User: The target is a recombinase family protein from Kribbella, and the binder is a nanobody. Every structure and every binding result discussed here is computed, not measured in a laboratory.
Target sequence: MKLVHGDIMEIREKQKPYVAVYIRELPMMSASDFRRARDGLIRFGQSRGLKVDDIFEEKLESVPDAFTQMIAKLQAVKGNVLIIPGVHHLTGLGNHPMEVLAAFHSYGIEILIAGHVE
Starting nanobody: QVQLVESGGGLVQAGGSLRLSCAASGRTFDIFNMGWFRQAPGKEREIVGAIIWSLGLTYYADSVRGRVTISRDYAQNTVYLQMNSLKPEDTAVYYCAASSSPGLSRFVRGSEDNYWGQGTQVTVSS
The first trial combines F32L and S54Y. Phe32 is in CDR1 and Ser54 in CDR2. What happens?

Model: Predicted affinity falls by a large margin, so the starting design remains the working design. Residues are numbered straight along each chain as shown. In the starting model, the binder's Phe32 lies against Ile71 and Ala72 of the target, while its Ser54 hydrogen-bonds to the target's Gln75. With both changes made, the model gives no trustworthy placement for either new side chain. A likely reason is that leucine offers less surface than the aromatic ring and that tyrosine is much bulkier than serine, but the pair can't be split to say which matters more.

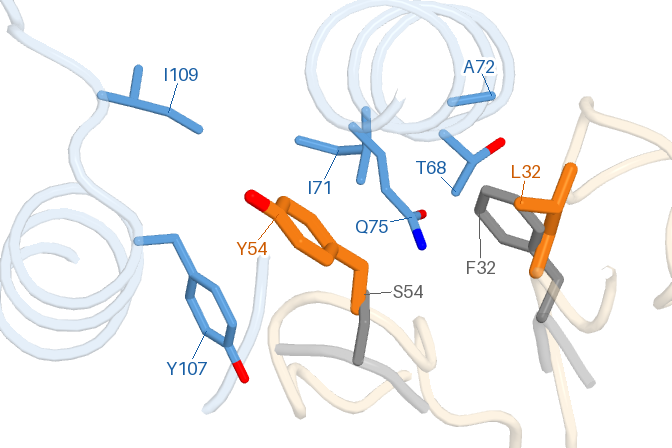
Close-up of F32L and S54Y near the target's Ile71, Ala72 and Gln75, with the old side chains in gray, the new ones in orange and the target's residues in blue. Each close-up shows one of several predicted models, with close polar atoms joined by dashes; the text counts only contacts that most of the models share.

User: Now F32L is paired with P102F instead. Pro102 is in CDR3. How does that trial compare with the working design?

Model: It is expected to hurt binding badly, and the working design stays unchanged. Pro102 of the binder rests on the target's Ala72, and its backbone hydrogen-bonds to Thr68. Phe32 covers the same Ala72 along with Ile71. The variant's arrangement is too uncertain to read new contacts from. Perhaps a large ring at 102 crowds a spot that suits a compact residue, though F32L is present too and may account for some or all of the loss.

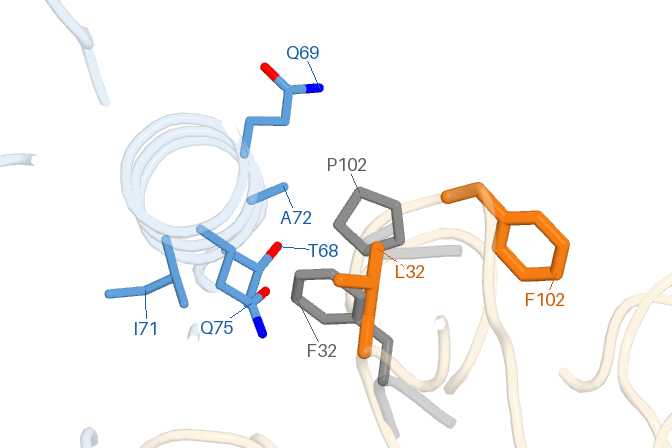
Close-up of F32L and P102F beside the target's Thr68, Ile71 and Ala72.

User: Next is a single change in CDR2, I52W, which replaces a medium-sized greasy side chain with a very large aromatic one. What is its effect?

Model: The variant is inferior by the score, plainly but not drastically, so Ile52 is kept. Ile52 sits against Phe67 and Thr68 of the target. Trp52 touches more: it still meets those two, reaches Pro64 and Ile71 as well, and gains a hydrogen bond to Thr68. Elsewhere, however, the backbone of the binder's Pro102 loses its own hydrogen bond to Thr68. The bulk of tryptophan probably disturbs the neighboring CDR3, a reminder that added contact in one place can cost contact in another.

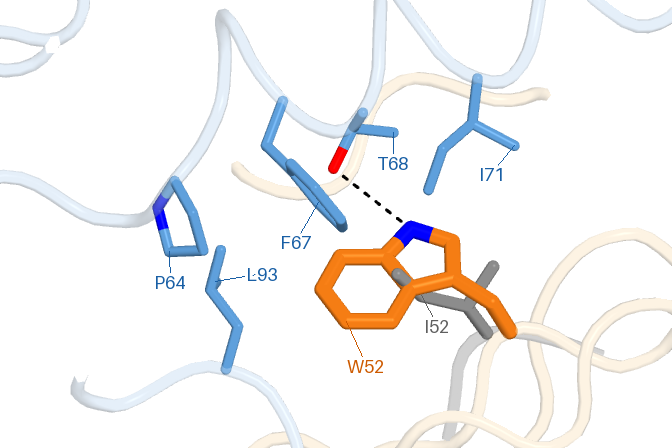
Close-up of I52W among the target's Pro64, Phe67, Thr68 and Ile71.

User: What if Ile52 becomes phenylalanine and a second CDR2 residue changes with it, as I52F + L57F?

Model: Predicted affinity decreases, again plainly, and neither change is carried forward. Leu57 is a central greasy contact in the working design, lying against Phe67, Glu99, Val100 and Ala103 of the target, with Ile52 close by on Phe67 and Thr68. The model can't place the two new rings reliably. Both changes keep the greasy character but add size, so a poor fit is the likelier problem. Which ring causes it remains open.

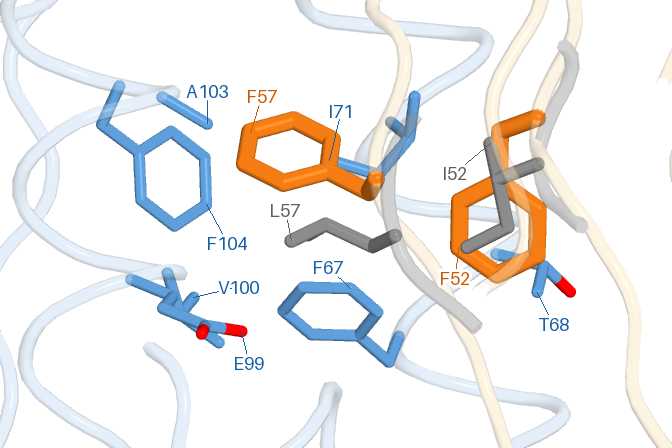
Close-up of I52F and L57F near the target's Phe67, Thr68, Val100 and Ala103.

User: Leu55 is also in CDR2. What does L55G do, with the side chain removed altogether?

Model: It is expected to hurt severely, so the working design keeps Leu55. That leucine packs against Ile71, Ala103 and Tyr107, a largely greasy patch on the target. Glycine has no side chain to fill the space, and the model no longer settles on a dependable pose there. The likely reason is simply the lost greasy contact, perhaps along with the extra flexibility glycine gives a loop.

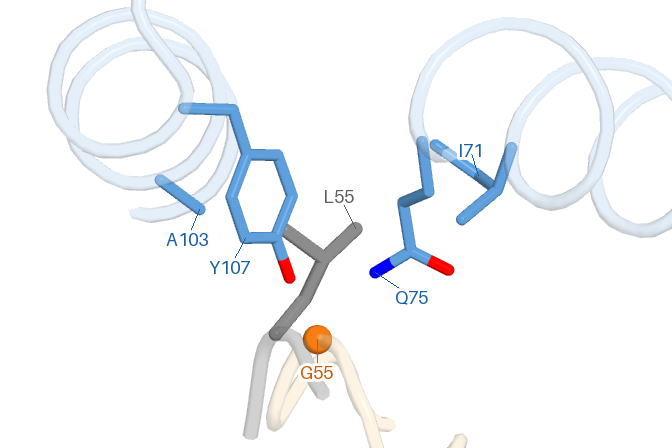
Close-up of L55G facing the target's Ile71, Ala103 and Tyr107.

User: Does L55A, which leaves a small greasy side chain in place, behave differently?

Model: Predicted affinity falls far here too, and Leu55 stays. The contacts at stake are the same three: Ile71, Ala103 and Tyr107 of the target. Alanine is greasy but short, and its placement is also too uncertain to interpret. Taken with the glycine result, this suggests that greasy character alone is not enough at 55; the side chain also needs length to reach the patch.

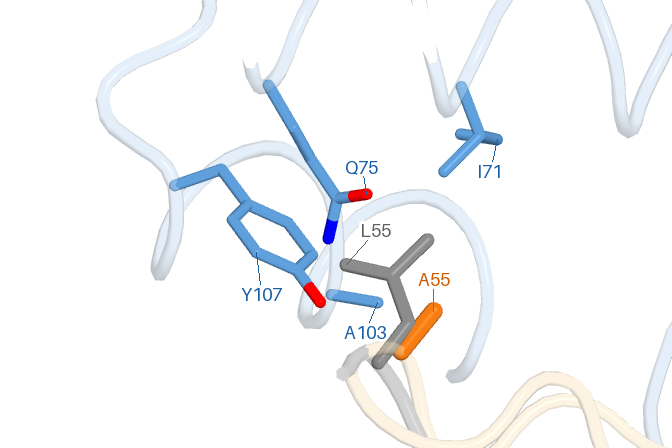
Close-up of L55A facing the target's Ile71, Ala103 and Tyr107.

User: Moving to CDR3, G103S adds a small polar side chain. What does the trial show?

Model: Predicted affinity increases, and Ser103 joins the working design. The contacts don't explain why. Gly103 lies at the fringe of the interface, only grazing Asp65, Thr68 and Gln69 of the target, and Ser103 is modelled grazing the same three. Serine can form hydrogen bonds and usually makes a loop less flexible than glycine does, so either could contribute, but no new bond appears in this model.

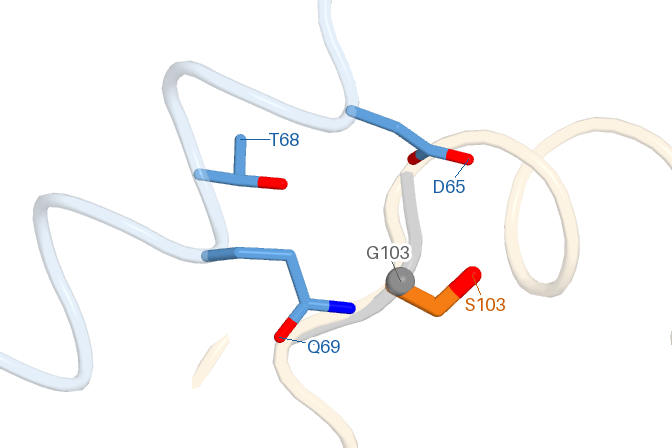
Close-up of G103S near the target's Asp65, Thr68 and Gln69.

User: With Ser103 in place, the next change is L57R. The target's Glu99 is nearby, so a positive charge might find a partner. Does it?

Model: No such pairing can be relied on, and the variant is far inferior by the score. Leu57 remains. In the working design it packs against Phe67, Val100 and Ala103 as well as Glu99, so its surroundings are mostly greasy. The model has no confident position for Arg57. The probable cost is placing a long, charged side chain where greasy contact is needed, which one nearby acid doesn't make up for.

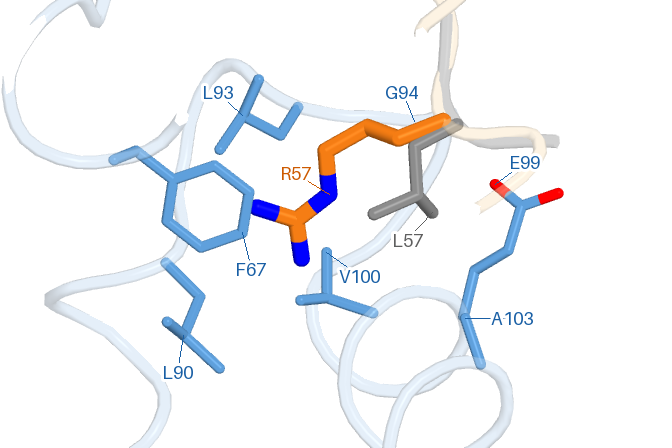
Close-up of L57R, laid onto the earlier design's pose, near the target's Phe67, Glu99, Val100 and Ala103.

User: Back at position 55, L55E keeps some length but adds a negative charge. How does it do?

Model: Predicted affinity drops steeply, and the change is not kept. Leu55 of the binder lies on Ile71, Ala103 and Tyr107 of the target, and the model finds no reliable place for Glu55 among them. Glutamate is longer than alanine, so reach alone does not rescue this position. The charge is the likely fault, since a greasy patch gives it little in return for the water it leaves behind.

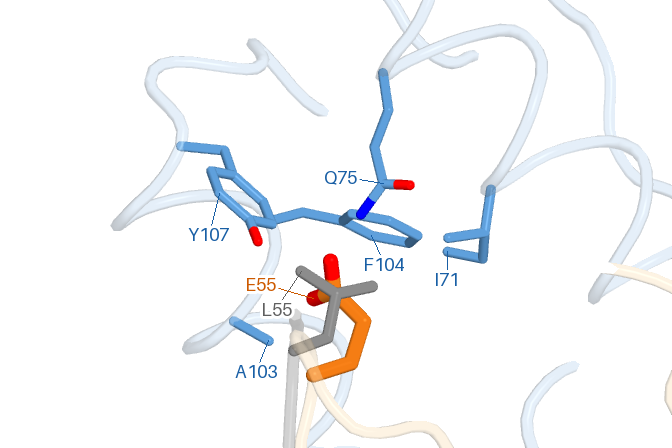
Close-up of L55E near the target's Ile71, Ala103, Phe104 and Tyr107.

User: S105R is a CDR3 change from a small polar residue to a long, positive one. What comes of it?

Model: It is expected to help, and Arg105 is carried forward alongside Ser103. Ser105 touches the target's Val63 and hydrogen-bonds to Asp65 through both its backbone and its side chain. Arg105 gives up Val63 but keeps the backbone bond, packs on Asp65 and forms a salt bridge with it. Nearby, the binder's Ser103 now hydrogen-bonds to Asp65, and the backbone of Leu104 gains a bond to Thr68. Opposite charges meeting at Asp65 are the likely source of the gain.

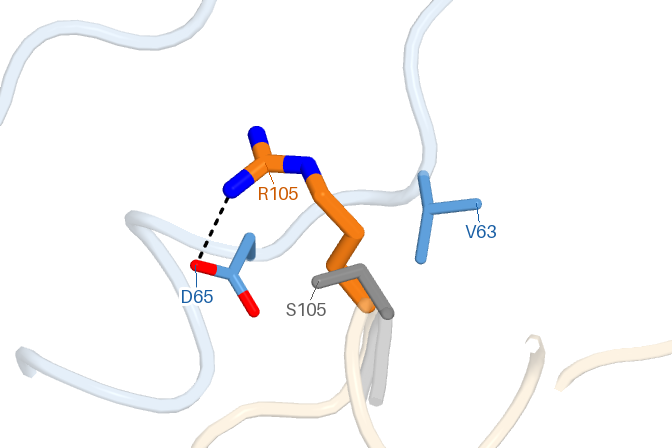
Close-up of S105R beside the target's Val63 and Asp65.

User: In this updated design, what does L55Y do? Tyrosine is large and aromatic but carries no charge.

Model: Predicted affinity decreases, though less severely than with glycine, alanine or glutamate at this position. Leu55 stays. It now packs on Ile71, Ala103, Phe104 and Tyr107 of the target. Tyr55 keeps all four and adds Gln75, so the listed contacts do not explain the loss. Tyrosine's extra bulk or its polar hydroxyl may fit less comfortably than leucine, but that is only a guess.

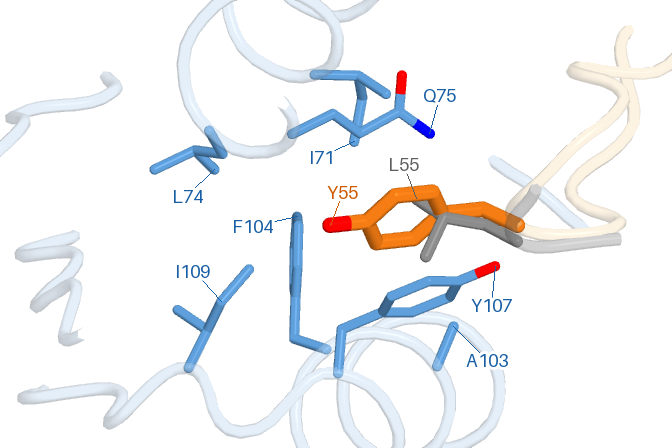
Close-up of L55Y among the target's Ile71, Gln75, Ala103, Phe104 and Tyr107.

User: P102E replaces the CDR3 proline with a negatively charged residue. Is that tolerated?

Model: Not well: the predicted effect is a plain loss, and Pro102 is retained. Glu102 preserves both of the proline's direct links to the target, the backbone hydrogen bond to Thr68 and the packing on Ala72. What disappears is farther along CDR3, where the binder's Val108 no longer packs on Val63. One possible reason is that the added negative charge sits poorly near the acidic Asp65, which the working design engages with Arg105.

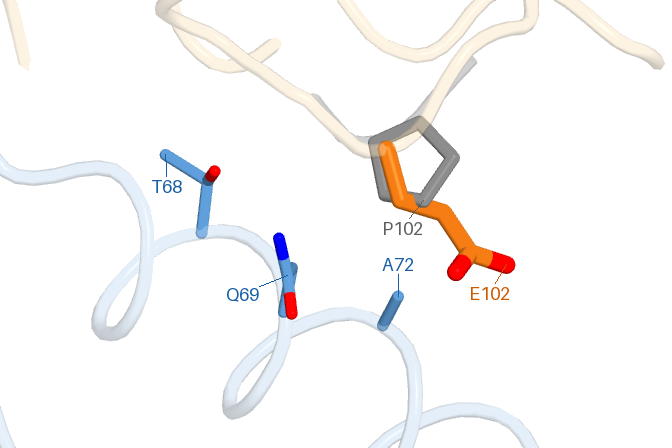
Close-up of P102E near the target's Thr68, Gln69 and Ala72.

User: One position earlier, S101D also introduces a negative charge. What is the result?

Model: Predicted affinity is essentially unchanged, so the working design keeps Ser101. Neither Ser101 nor Asp101 makes a lasting contact with the target. That fits the flat result: a side chain that doesn't meet the target has little direct influence on binding, even when its charge changes.

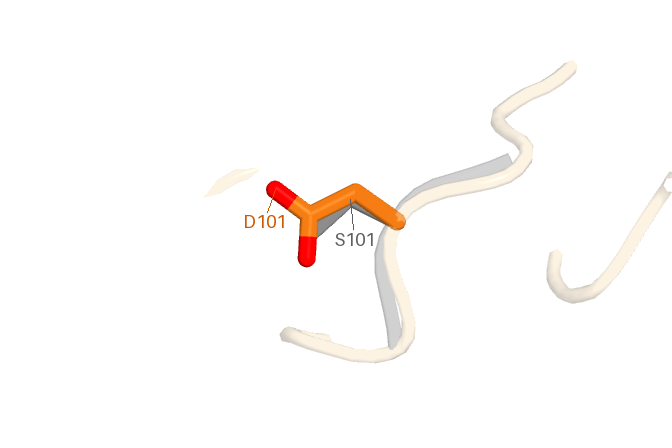
Close-up of S101D, where no target residue is close enough to be drawn.

User: The next trial joins two CDR2 changes, L55D + T58I. What do they do together?

Model: Together they are expected to hurt greatly, and neither is adopted. Asp55 keeps only Tyr107, packing on it and making a backbone hydrogen bond to it; the leucine's contacts with Ile71, Ala103 and Phe104 are gone. At 58, the backbone-to-backbone hydrogen bond with the target's Gly94 survives the switch to isoleucine. Losing greasy contact to a short, charged side chain at 55 is the likelier cause, but T58I isn't tested alone, so its share is unknown.

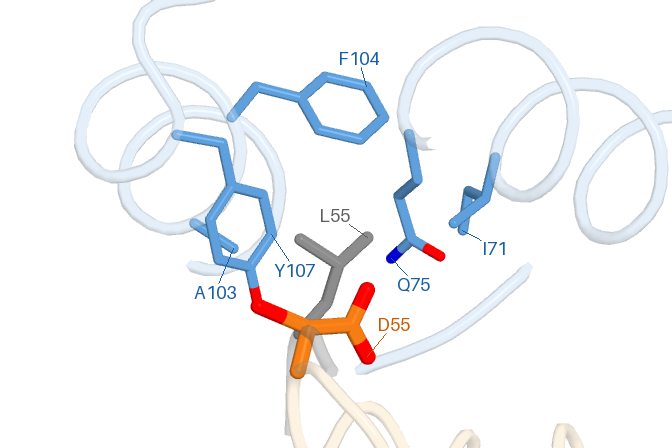
Close-up of L55D near the target's Ile71, Ala103, Phe104 and Tyr107.

User: R105T removes the positive charge at 105 while keeping a polar side chain. How much does that matter?

Model: A great deal: predicted affinity falls sharply, and Arg105 stays. Thr105 keeps the backbone hydrogen bond to the target's Asp65 and adds one from its side chain, but the salt bridge is lost. So are two neighboring contacts, the backbone bond from the binder's Leu104 to Thr68 and the packing of Val108 on Val63. The likely lesson is that a neutral hydrogen bond does not replace the charge pairing here.

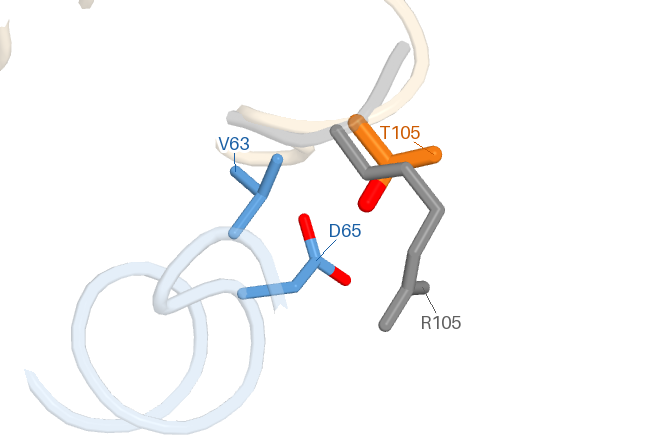
Close-up of R105T beside the target's Val63 and Asp65.

User: What about T58P + L104D, one change in CDR2 and one in CDR3?

Model: The pair is far inferior by the score, and the working design is unchanged. Leu104 packs on Val63, Pro64 and Thr68 of the target, and its backbone bonds to Asp65 and Thr68; Asp104 has no lasting contact at all. The backbone bonds from Pro102 to Thr68 and from Arg105 to Asp65 vanish as well, as does Ser103's bond to Asp65. Pro58 still bonds to Gly94, and a few contacts appear elsewhere, including one from the binder's Tyr60 to Asn95. A negative charge replacing a greasy anchor near Asp65 probably drives the loss, though T58P may add to it.

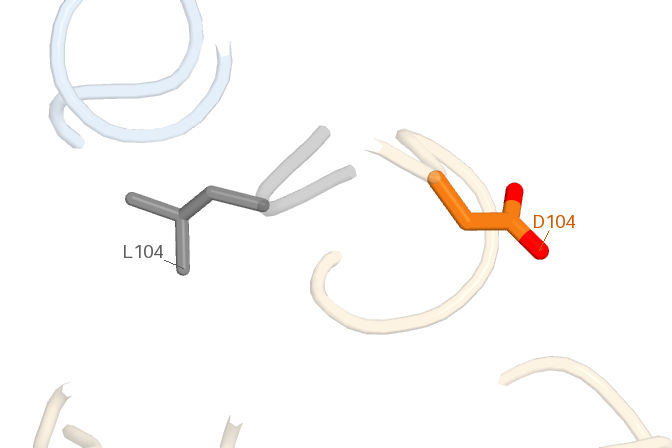
Close-up of L104D with the old binder laid onto the new pose, where no target residue is close enough to be drawn.

User: S103N trades the serine for a somewhat larger polar residue. Does position 103 accept it?

Model: Predicted affinity falls, plainly rather than drastically, and Ser103 is kept. Its hydrogen bond to the target's Asp65 is lost, leaving Asn103 merely skimming Asp65 and Gln69. The backbone bond from Leu104 to Thr68 and the salt bridge from Arg105 to Asp65 go too. Asparagine is also polar, so its larger size is the more likely trouble, apparently upsetting its neighbors in the loop.

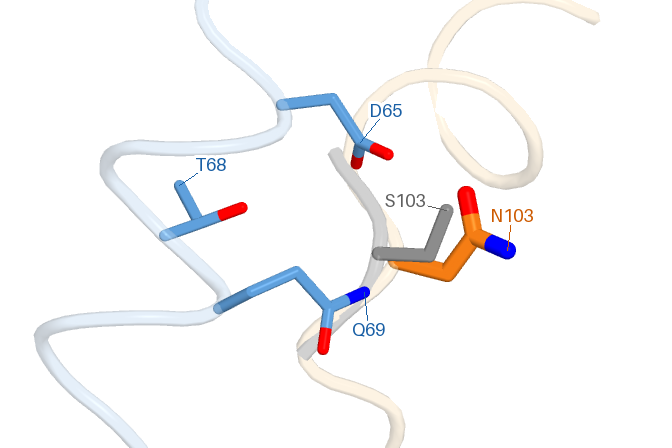
Close-up of S103N near the target's Asp65, Thr68 and Gln69.

User: The next trial is N33F + P102A, joining a CDR1 change to one in CDR3. What is the outcome?

Model: Predicted affinity rises, and both changes enter the working design. Asn33 has no lasting contact with the target, whereas Phe33 packs on Thr68. Ala102 keeps the backbone hydrogen bond to Thr68, but its side chain now rests on Gln69 instead of Ala72. There are costs: the binder's Ile52 loses Thr68 and its Leu57 loses Phe67. The new aromatic contact may outweigh them, but the two changes are never separated, so neither can claim the gain.

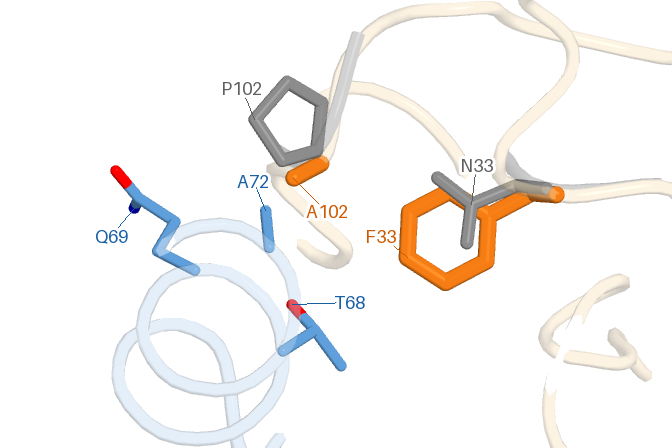
Close-up of N33F and P102A near the target's Thr68, Gln69 and Ala72.

User: Which design comes out best, and how does it compare with the start?

Model: The best is the working design after that last trial, carrying N33F, P102A, G103S and S105R. Its predicted affinity is far better than the starting design's, and its interface is modelled with confidence. Arg105 now forms salt bridges with both Glu61 and Asp65 of the target.
Final nanobody: QVQLVESGGGLVQAGGSLRLSCAASGRTFDIFFMGWFRQAPGKEREIVGAIIWSLGLTYYADSVRGRVTISRDYAQNTVYLQMNSLKPEDTAVYYCAASSSASLRRFVRGSEDNYWGQGTQVTVSS

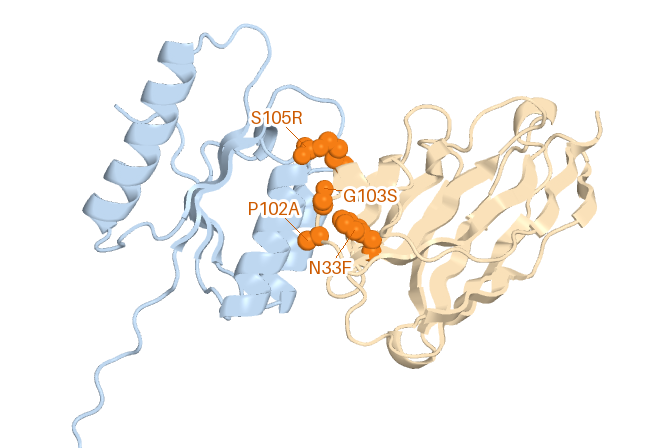
The whole final complex, with the target in pale blue, the binder in pale orange and the side chains that differ from the start as orange spheres.

User: What, then, does this target want from a binder?

Model: The predictions favor a greasy CDR2 core flanked by a CDR3 that answers the target's acids. Position 55 is the clearest case. It favors leucine, against Ile71, Phe104 and Tyr107: glycine and alanine are too small, glutamate is charged, and even tyrosine is predicted to be weaker. Position 57 also favors leucine, against Val100 and Ala103, and arginine there is strongly disfavored. At 52, isoleucine is preferred to tryptophan; phenylalanine at 52 and 57 was tried only as a pair, so that warning is shared.

In CDR3, position 105 wants a positive charge facing Asp65 and Glu61, as arginine outdoes both serine and threonine. Position 103 favors a small serine over glycine or asparagine. Leu104 appears to be a greasy anchor on Val63 and Pro64, though its replacement by aspartate was tested only alongside T58P. At 102, glutamate is disfavored, while alanine is accepted at least in company with Phe33.

In CDR1, an aromatic residue at 33 looks promising with the same caveat, and keeping Phe32 seems prudent, since both trials that lost it also changed something else. Position 101 makes no lasting contact, and the one change tried there made little difference. Above all, the predictions advise against putting charge into the greasy patch, trimming the side chains that fill it, or assuming that a bigger side chain with more contacts will bind better.